The target is late endosomal/lysosomal adaptor and MAPK and MTOR activator 5, from Digenea.

Target sequence: MFLIPSQPSYTETVIYMEKMLEDHLSSLQSQPGVTAVQCIDLDGLCLASKGPTNELSCGLLSSVYKHAQNVEDVDDFPVVVIEQDSSSVLLCRSDEVLTAIHKSKA

Starting minibinder sequence: MEIIIRIYIRKDGELEVYTLKFRRGSGEAEIEVSFERMSPEEQEEVDRAAKKIVDSVLEKLLKEQ

Predicted complex (target, then binder):
């Protein structure tokens, strides 16, 4: 039988959320071809990152995503892929956080 | 330089893909939009919306240079 605390404290909740974000980024970065990963808020603030990022700023990525949401009037969050000559960036949204996945091209 | 932006949207159980292409080489941006599983009427509405994205992306990319 596995015992779980009935209600974690504020500090435990914050640590749990930070660990979940870090684990999420590490899992994404370990995928083939992925060079960097970022979590960005909708106002363009970089919340977390792992790996080297290219010249595309968090502000640019958030702005592109926000405009992409206005392409159609639907409830689902779109997925946006920005491809350049040597690299690409995949943007996806969950709640109020964007995840940017940077991949290199062969 | 060429930049391709693909926007994947699920609408009514179907996947719609908008592809915007930007070329910067002669001081003029070339914009190409393509869609999958879309009626001609829907394409006109999407073309208007995609134009807003194109303008925003070009403005940001020019500033980031």
């Amino acid at each position: 039988m596995f015992l779980i605390p009935s209600q974690p404290s504020y500090t435990e909740t914050v640590i749990y959320m930070e660990k979940m974000l870090e684990d999420h980024l590490s899992s994404l970065q370990s995928q083939p071809g992925v060079t960097a990963v970022q979590c960005i808020d909708l106002d363009g603030l970089c919340l977390a990152s792992k790996g080297p990022t290219n010249e595309l700023s968090c502000g640019l990525l958030s702005s592109v995503y926000k405009h992409a949401q206005n392409v159609e009037d639907v409830d689902d969050f779109p997925v946006v892929v920005i491809e350049q000559d040597s690299s690409s960036v995949l943007l996806c949204r969950s709640d109020e956080v964007l995840t940017a996945i940077h991949k290199s091209k062969a | 330089m060429e930049i391709i932006i693909r926007i994947y949207i699920r609408k009514d159980g179907e996947l719609e893909v908008y592809t915007l292409k930007f070329r910067r080489g002669s001081g003029e941006a070339e914009i190409e939009v393509s869609f999958e599983r879309m009626s001609p009427e829907e394409q006109e509405e999407v073309d208007r919306a995609a134009k807003k994205i194109v303008d925003s992306v070009l403005e940001k990319l020019l500033k980031e240079q």

Every structure and outcome here comes from computation, and no affinity has been measured.

The first trial makes the substitution p.Glu2Leu in the binder's first strand. My read on the prediction: probably no real difference in affinity. The model cannot place the binder reliably with either residue, so there are no contacts to compare. The starting design remains the parent sequence, the best so far and the basis for the next trial.

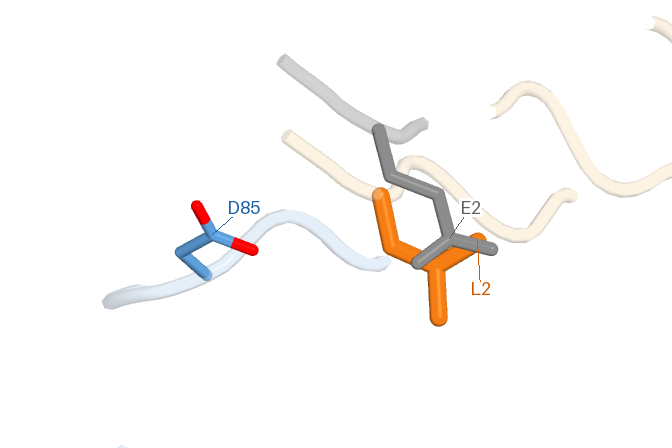
Binder p.Glu2Leu near target Asp85, with the old side chain gray, the new one orange and target residues blue. Only one of the repeated predictions is pictured each time, with dashes for its possible hydrogen bonds; a bond that most other predictions lack is treated as absent in the text.

The p.Glu64Asp variant is predicted to keep its affinity. Shortening this acidic side chain at the end of the binder's helix leaves the docking just as uncertain, and the parent sequence stays.

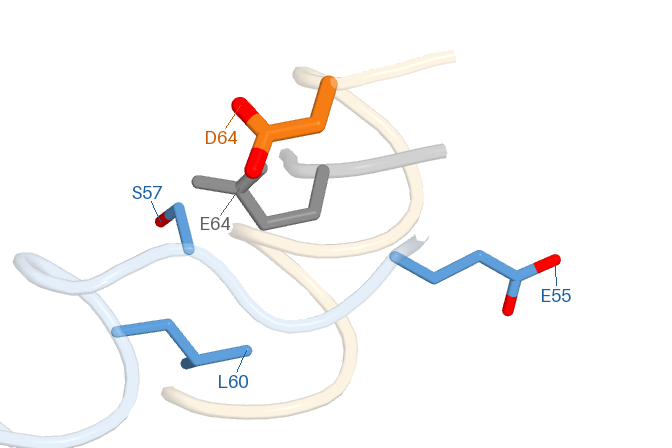
Binder p.Glu64Asp with target Glu55, Ser57 and Leu60.

The binder bearing p.Tyr8Met is expected to stick about as well as the parent sequence. A flexible side chain replaces a ring in the first strand, but no dependable binding mode appears, so Tyr8 stays.

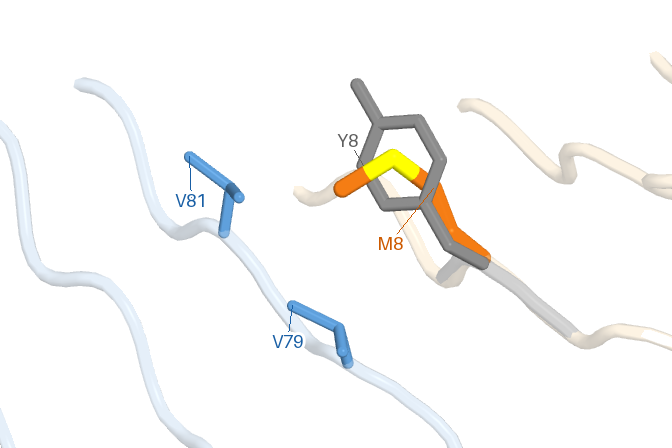
Binder p.Tyr8Met with target Val79 and Val81.

With p.Ile53Leu, the modelled binder holds the target about as firmly. Swapping hydrophobic isomers in the helix leaves the pose unresolved, and the change is set aside.

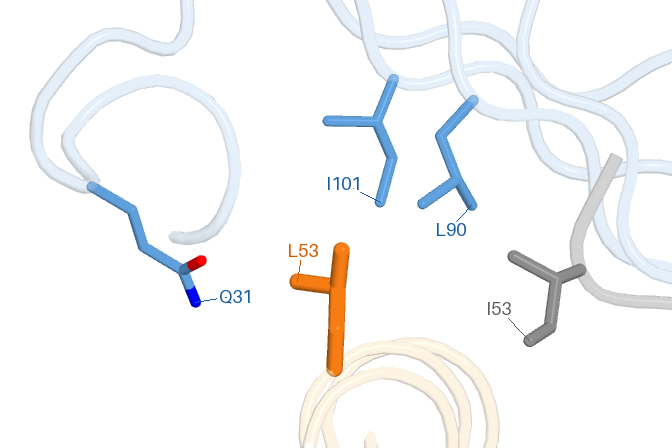
Binder p.Ile53Leu with target Gln31, Leu90 and Ile101, the old binder overlaid on the new pose.

From what the model says, p.Glu16Arg with p.Glu28Val likely enhances binding. A credible pose now emerges. Arg16, in the binder's second strand, forms a salt bridge with target Glu72, which a glutamate would tend to repel. Val28, in the third strand, has no consistent contact. The charge reversal is the easier explanation, though valine also suits a strand and neither is tested alone. Both enter the parent sequence.

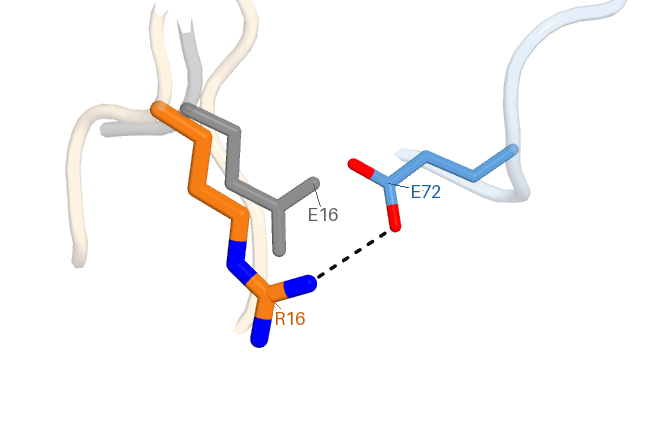
Binder p.Glu16Arg with target Glu72, the old binder overlaid on the new pose.

Next come p.Glu2Arg, p.Tyr8Phe, p.Ala29Ser and p.Lys60Phe together. My read: probably a gain in predicted affinity. In the binder's helix, Lys60 rested only against target Leu60, whereas Phe60 also reaches target Ser57, Leu61 and Val89. Binder Ser56 trades a hydrogen bond to target Ser63 for contact with Val64, and binder Val57 takes over from Ile5 against target Ile82.

Binder Phe8 keeps the tyrosine's backbone hydrogen bond to target Val79 and its contact with Val79 and Val81. Arg2 stays peripheral, and Ser29 is off the interface. A ring covering a hydrophobic patch plausibly explains the gain, but the credit cannot be separated. All four carry forward.

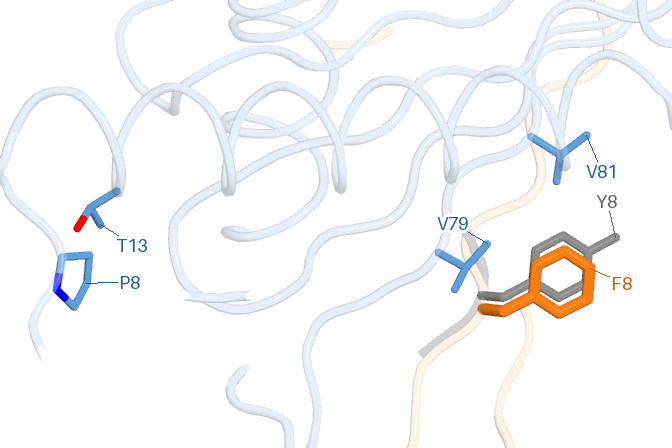
Binder p.Tyr8Phe with target Pro8, Thr13, Val79 and Val81.

The variant combining p.Arg6Trp, p.Asp12Arg, p.Ile53Phe and p.Phe60Leu is predicted to lose affinity. In the first strand, Trp6 keeps the backbone bond to target Val81 and leans on that residue, but reduces a salt bridge with Glu83 to a hydrogen bond. Binder Leu60 touches target Leu60 and Ser63, giving up Ser57, Leu61 and Val89, and the pose shifts.

These losses may outweigh two apparent benefits: Arg12 removes a like charge beside target Asp75, and Phe53 adds target Val71 to its contacts with His67 and Ala68. The parent sequence stays.

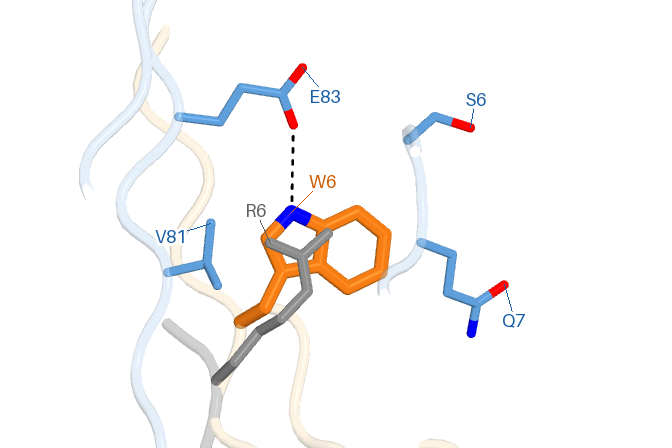
Binder p.Arg6Trp with target Ser6, Gln7, Val81 and Glu83, the old binder overlaid on the new pose.

The binder bearing p.Glu36Pro is expected to stick better than the parent sequence. Neither residue at this loop position engages the target, so contacts do not explain the result. Proline may stiffen the loop, and it is kept.

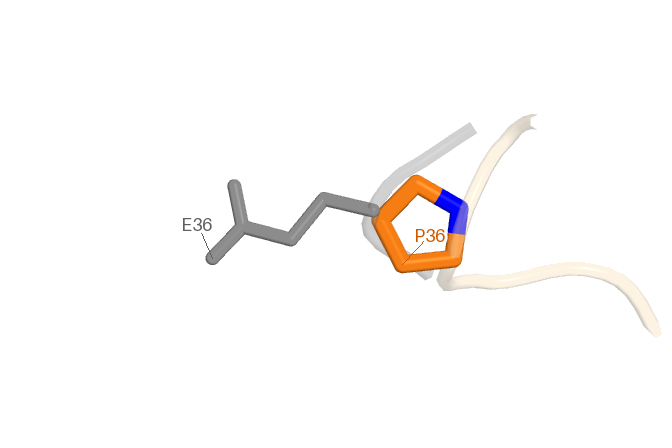
Binder p.Glu36Pro, with no target residue close enough to draw.

With p.Ile3Arg and p.Glu64Leu, the modelled binder holds the target far less firmly. Ile3, in the first strand, only grazed target Ile82 and Glu83, while Arg3 lies against Gln84. Leu64 settles closer to target Asn54 and Ser57, but binder Lys63 loses its backbone hydrogen bond to Asn54. That seems little for such a large drop, and a charge at position 3 might also disturb the binder's own packing. Both are discarded.

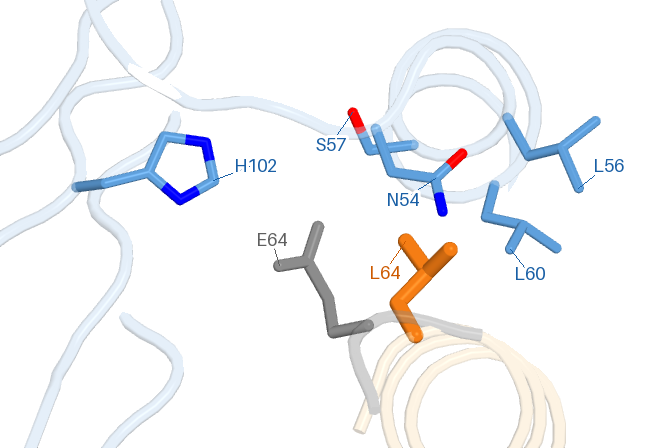
Binder p.Glu64Leu with target Asn54, Leu56, Ser57, Leu60 and His102.

According to the model, p.Asp47Lys with p.Lys63Ala likely enhances binding. Both sit in the helix, where position 47 has no lasting target contact before or after. Ala63 keeps the backbone bond to target Asn54, while contact with target Leu60 is lost both here and at binder Glu59. The contacts offer no clear reason, although alanine does favor helices. Both join the parent sequence.

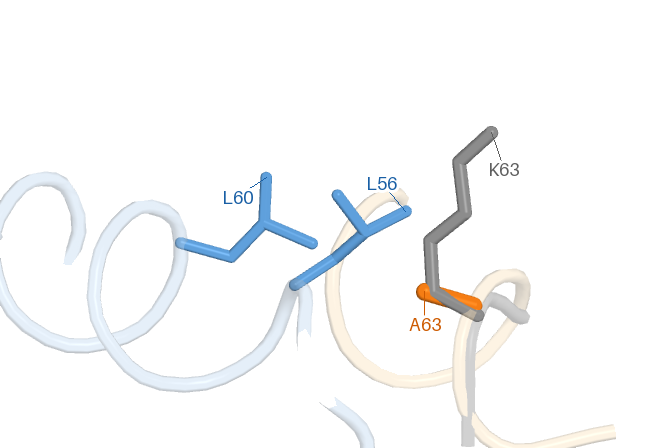
Binder p.Lys63Ala with target Leu56 and Leu60.

Here's my read on p.Tyr18Gln: probably a loss in predicted affinity. Tyr18, in the second strand, lies against target Val71 and Glu72 and hydrogen bonds to Glu72. Glutamine keeps the bond but loses the packing, and binder Ala49 also leaves Val71. A new contact between binder Arg10 and target Asp75 does not compensate. This lone substitution suggests that the ring's surface matters beyond its hydroxyl, and Tyr18 stays.

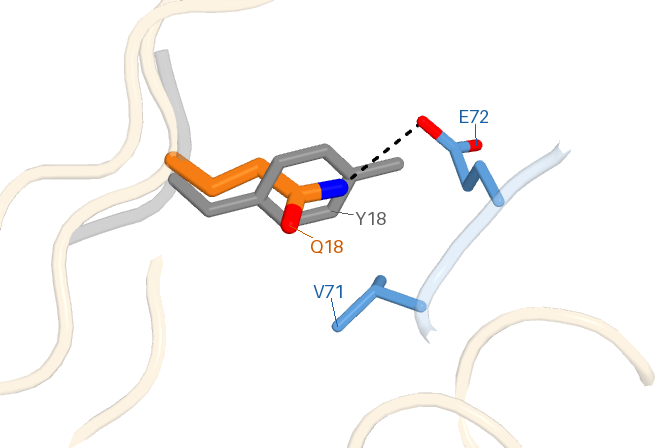
Binder p.Tyr18Gln with target Val71 and Glu72.

The variant with p.Ile5Leu and p.Phe60Thr is predicted to lose a great deal of affinity. In the first strand, Leu5 meets target Val64, Val80 and Ile82, where isoleucine made only glancing contact. Thr60, however, retains just target Leu60. Binder Ser56 and Val57 leave target Val64, and Val57 also leaves Ile82. The helix apparently sits less well without the ring, and neither change is kept.

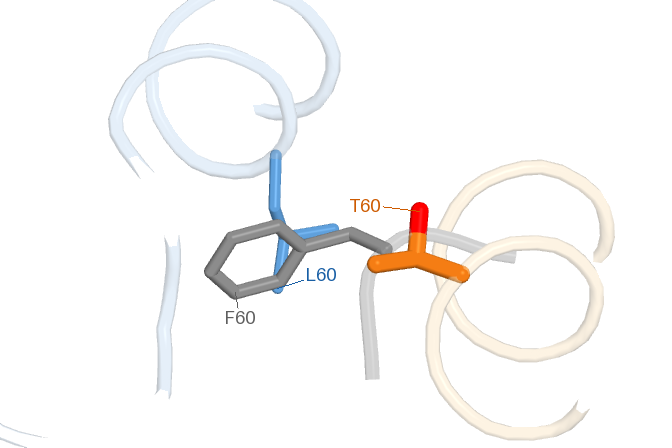
Binder p.Phe60Thr with target Leu60, the old binder overlaid on the new pose.

The binder bearing p.Glu59Asp and p.Glu64Asp is expected to stick about as well as the parent sequence. Both helix positions keep their charge and remain marginal, with 59 brushing target Leu60 and 64 brushing Asn54. Shortening them seems to matter little, and the glutamates stay.

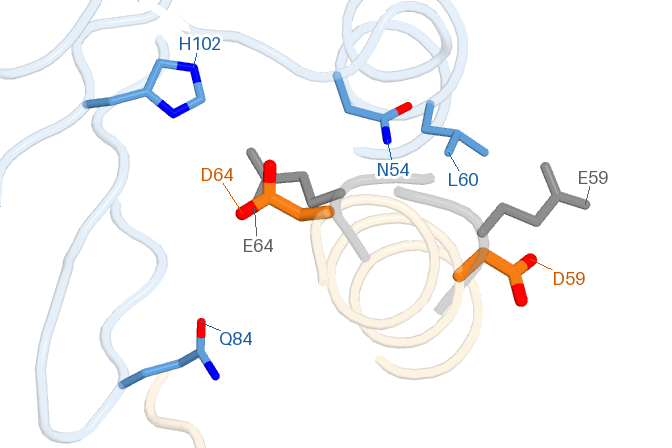
Binder p.Glu64Asp and p.Glu59Asp with target Asn54, Leu60, Gln84 and His102.

With p.Ile4Trp, the modelled binder holds the target about as firmly. This first-strand position hydrogen bonds to target Glu83 backbone to backbone, which either residue can do. Binder Arg10 gains contact with target Asp76, and Phe60 with His102, without a clear benefit. The parent sequence is unchanged.

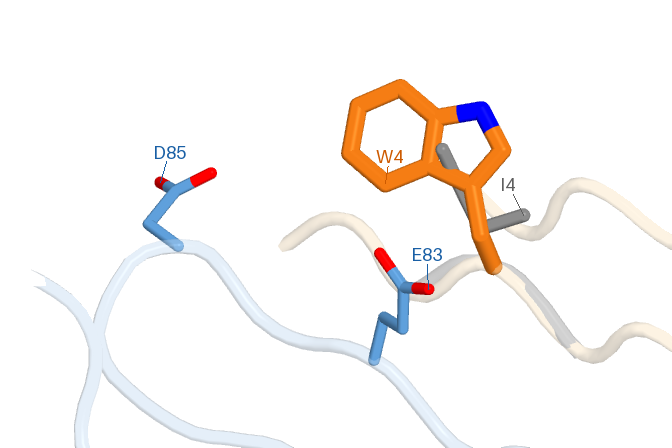
Binder p.Ile4Trp with target Glu83 and Asp85.

From what the model says, p.Ile3Met with p.Ile53Ala likely diminishes binding sharply. Met3 moves closer to target Ile82, but Ala53 touches only Val71, abandoning His67 and Ala68. The neighboring helix contacts rearrange, with binder Ser56 and Val57 moving from target Val64 to His67. Lost bulk at 53 is a plausible cause, though position 3 has now changed in two large losses. Both isoleucines stay.

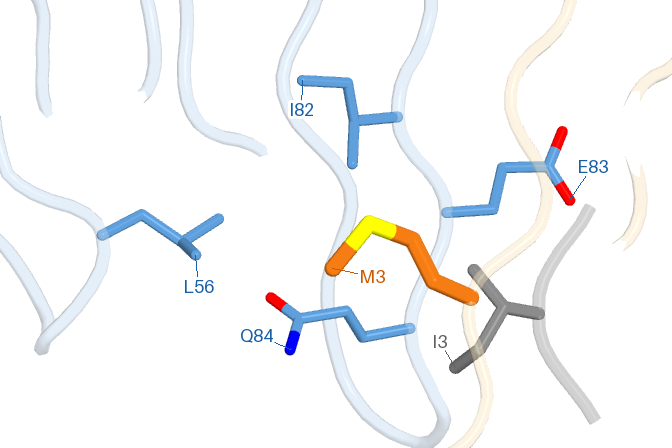
Binder p.Ile3Met with target Leu56, Ile82, Glu83 and Gln84.

My read on p.Ile4Thr with p.Asp12Gly: probably a gain in predicted affinity. Thr4 preserves the backbone pairing with target Glu83. In the loop, Gly12 keeps a backbone hydrogen bond to target Asp75 while removing the negative charge beside it. Binder Arg16 nestles against target Glu72, although binder Lys11 loses a salt bridge there and Gly13 loses its bond to Asp75. Relief of repulsion may help, but it is not isolated, and Arg12 gave the same relief within a losing combination. Both substitutions carry forward.

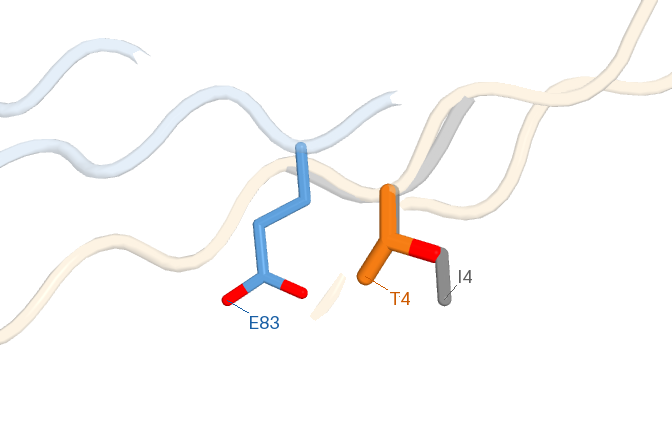
Binder p.Ile4Thr with target Glu83.

The variant with p.Leu61Val and p.Glu64Asn is predicted to keep its affinity. Near the helix end, binder Val61 meets target Gln84 as leucine did, and Asn64 turns a faint contact with target Asn54 into a closer one. This edge appears tolerant of modest changes, and the parent sequence stays.

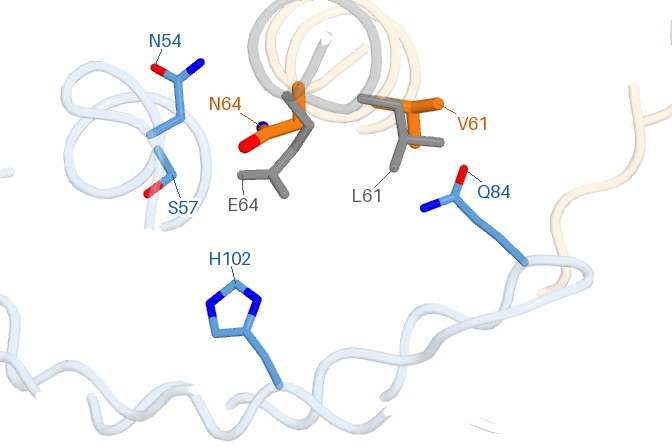
Binder p.Glu64Asn and p.Leu61Val with target Asn54, Ser57, Gln84 and His102.

The binder bearing p.Glu59Phe, p.Phe60Arg, p.Ala63Leu and p.Glu64Arg is expected to stick far worse than the parent sequence. Arg60 touches only target Leu60, whereas the phenylalanine in this parent reaches target Ser57, Leu61, Val89 and His102. Phe59 finds no stable partner, Leu63 loses the bond to target Asn54, and Arg64 merely skims target Glu55. A charge probably suits the hydrophobic patch poorly, and a ring one position over does not stand in. All four are dropped.

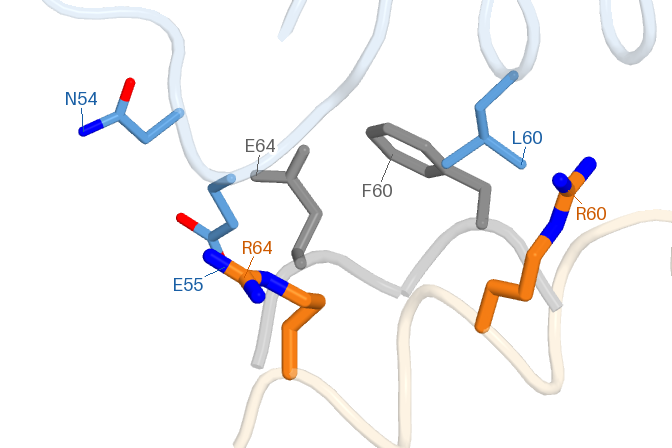
Binder p.Phe60Arg and p.Glu64Arg with target Asn54, Glu55 and Leu60, the old binder overlaid on the new pose.

With p.Arg10Ala and p.Phe60His, the modelled binder holds the target far less firmly. In the first strand, Ala10 loses both the salt bridge to target Asp76 and the backbone bond to Asp75. His60, smaller and more polar than phenylalanine, contacts only target Leu60, and binder Val57 again leaves target Val64 and Ile82. Either substitution could account for the drop, and neither is kept.

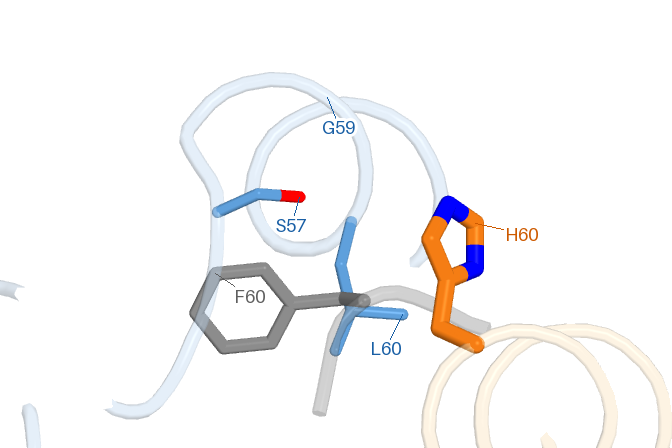
Binder p.Phe60His with target Ser57, Gly59 and Leu60, the old binder overlaid on the new pose.

The best design overall is the parent sequence established by p.Ile4Thr and p.Asp12Gly. It has a confidently modelled interface and is predicted to bind far better than the start.

Final sequence: MRITIRIFIRKGGELRVYTLKFRRGSGVSEIEVSFPRMSPEEQEEVKRAAKKIVDSVLEFLLAEQ

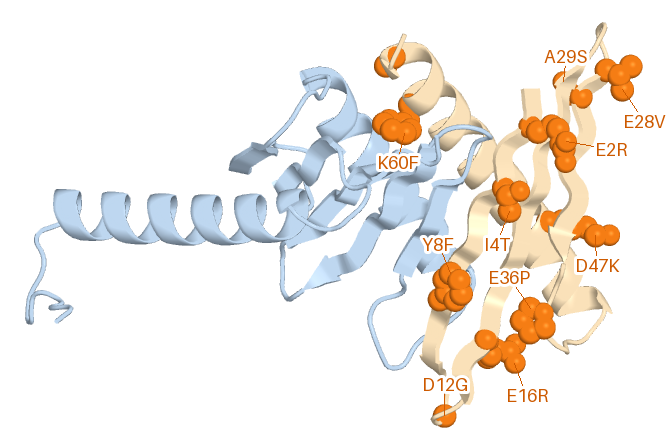
The final complex, with the target pale blue, the binder pale orange and side chains that differ from the start as orange spheres.

So what does this target want? The predictions favor a strand running alongside its own, with binder positions 4, 6 and 8 pairing through the backbone with target Glu83, Val81 and Val79. Position 4 accepts varied side chains, while hydrophobic Ile7, Phe8 and Ile9 cover the nearby target surface. They also favor positive charge facing the target's acids: binder Arg6 at Glu83, Arg10 at Asp76 and Arg16 at Glu72. Binder Tyr18 supplies both a ring and a hydrogen bond at target Val71 and Glu72.

Along the binder's helix, they favor hydrophobic side chains, with Ile53 against target His67 and Ala68, Val57 against Val64 and Ile82, and Phe60 against Ser57, Leu61, Val89 and His102. Every variant replacing Phe60 is predicted to bind worse, though always alongside other substitutions. The predictions argue against smaller, polar or charged residues there, against trimming Ile53 or Tyr18 or replacing Ile3, and against acidic side chains facing the target's Glu72 to Asp76 loop.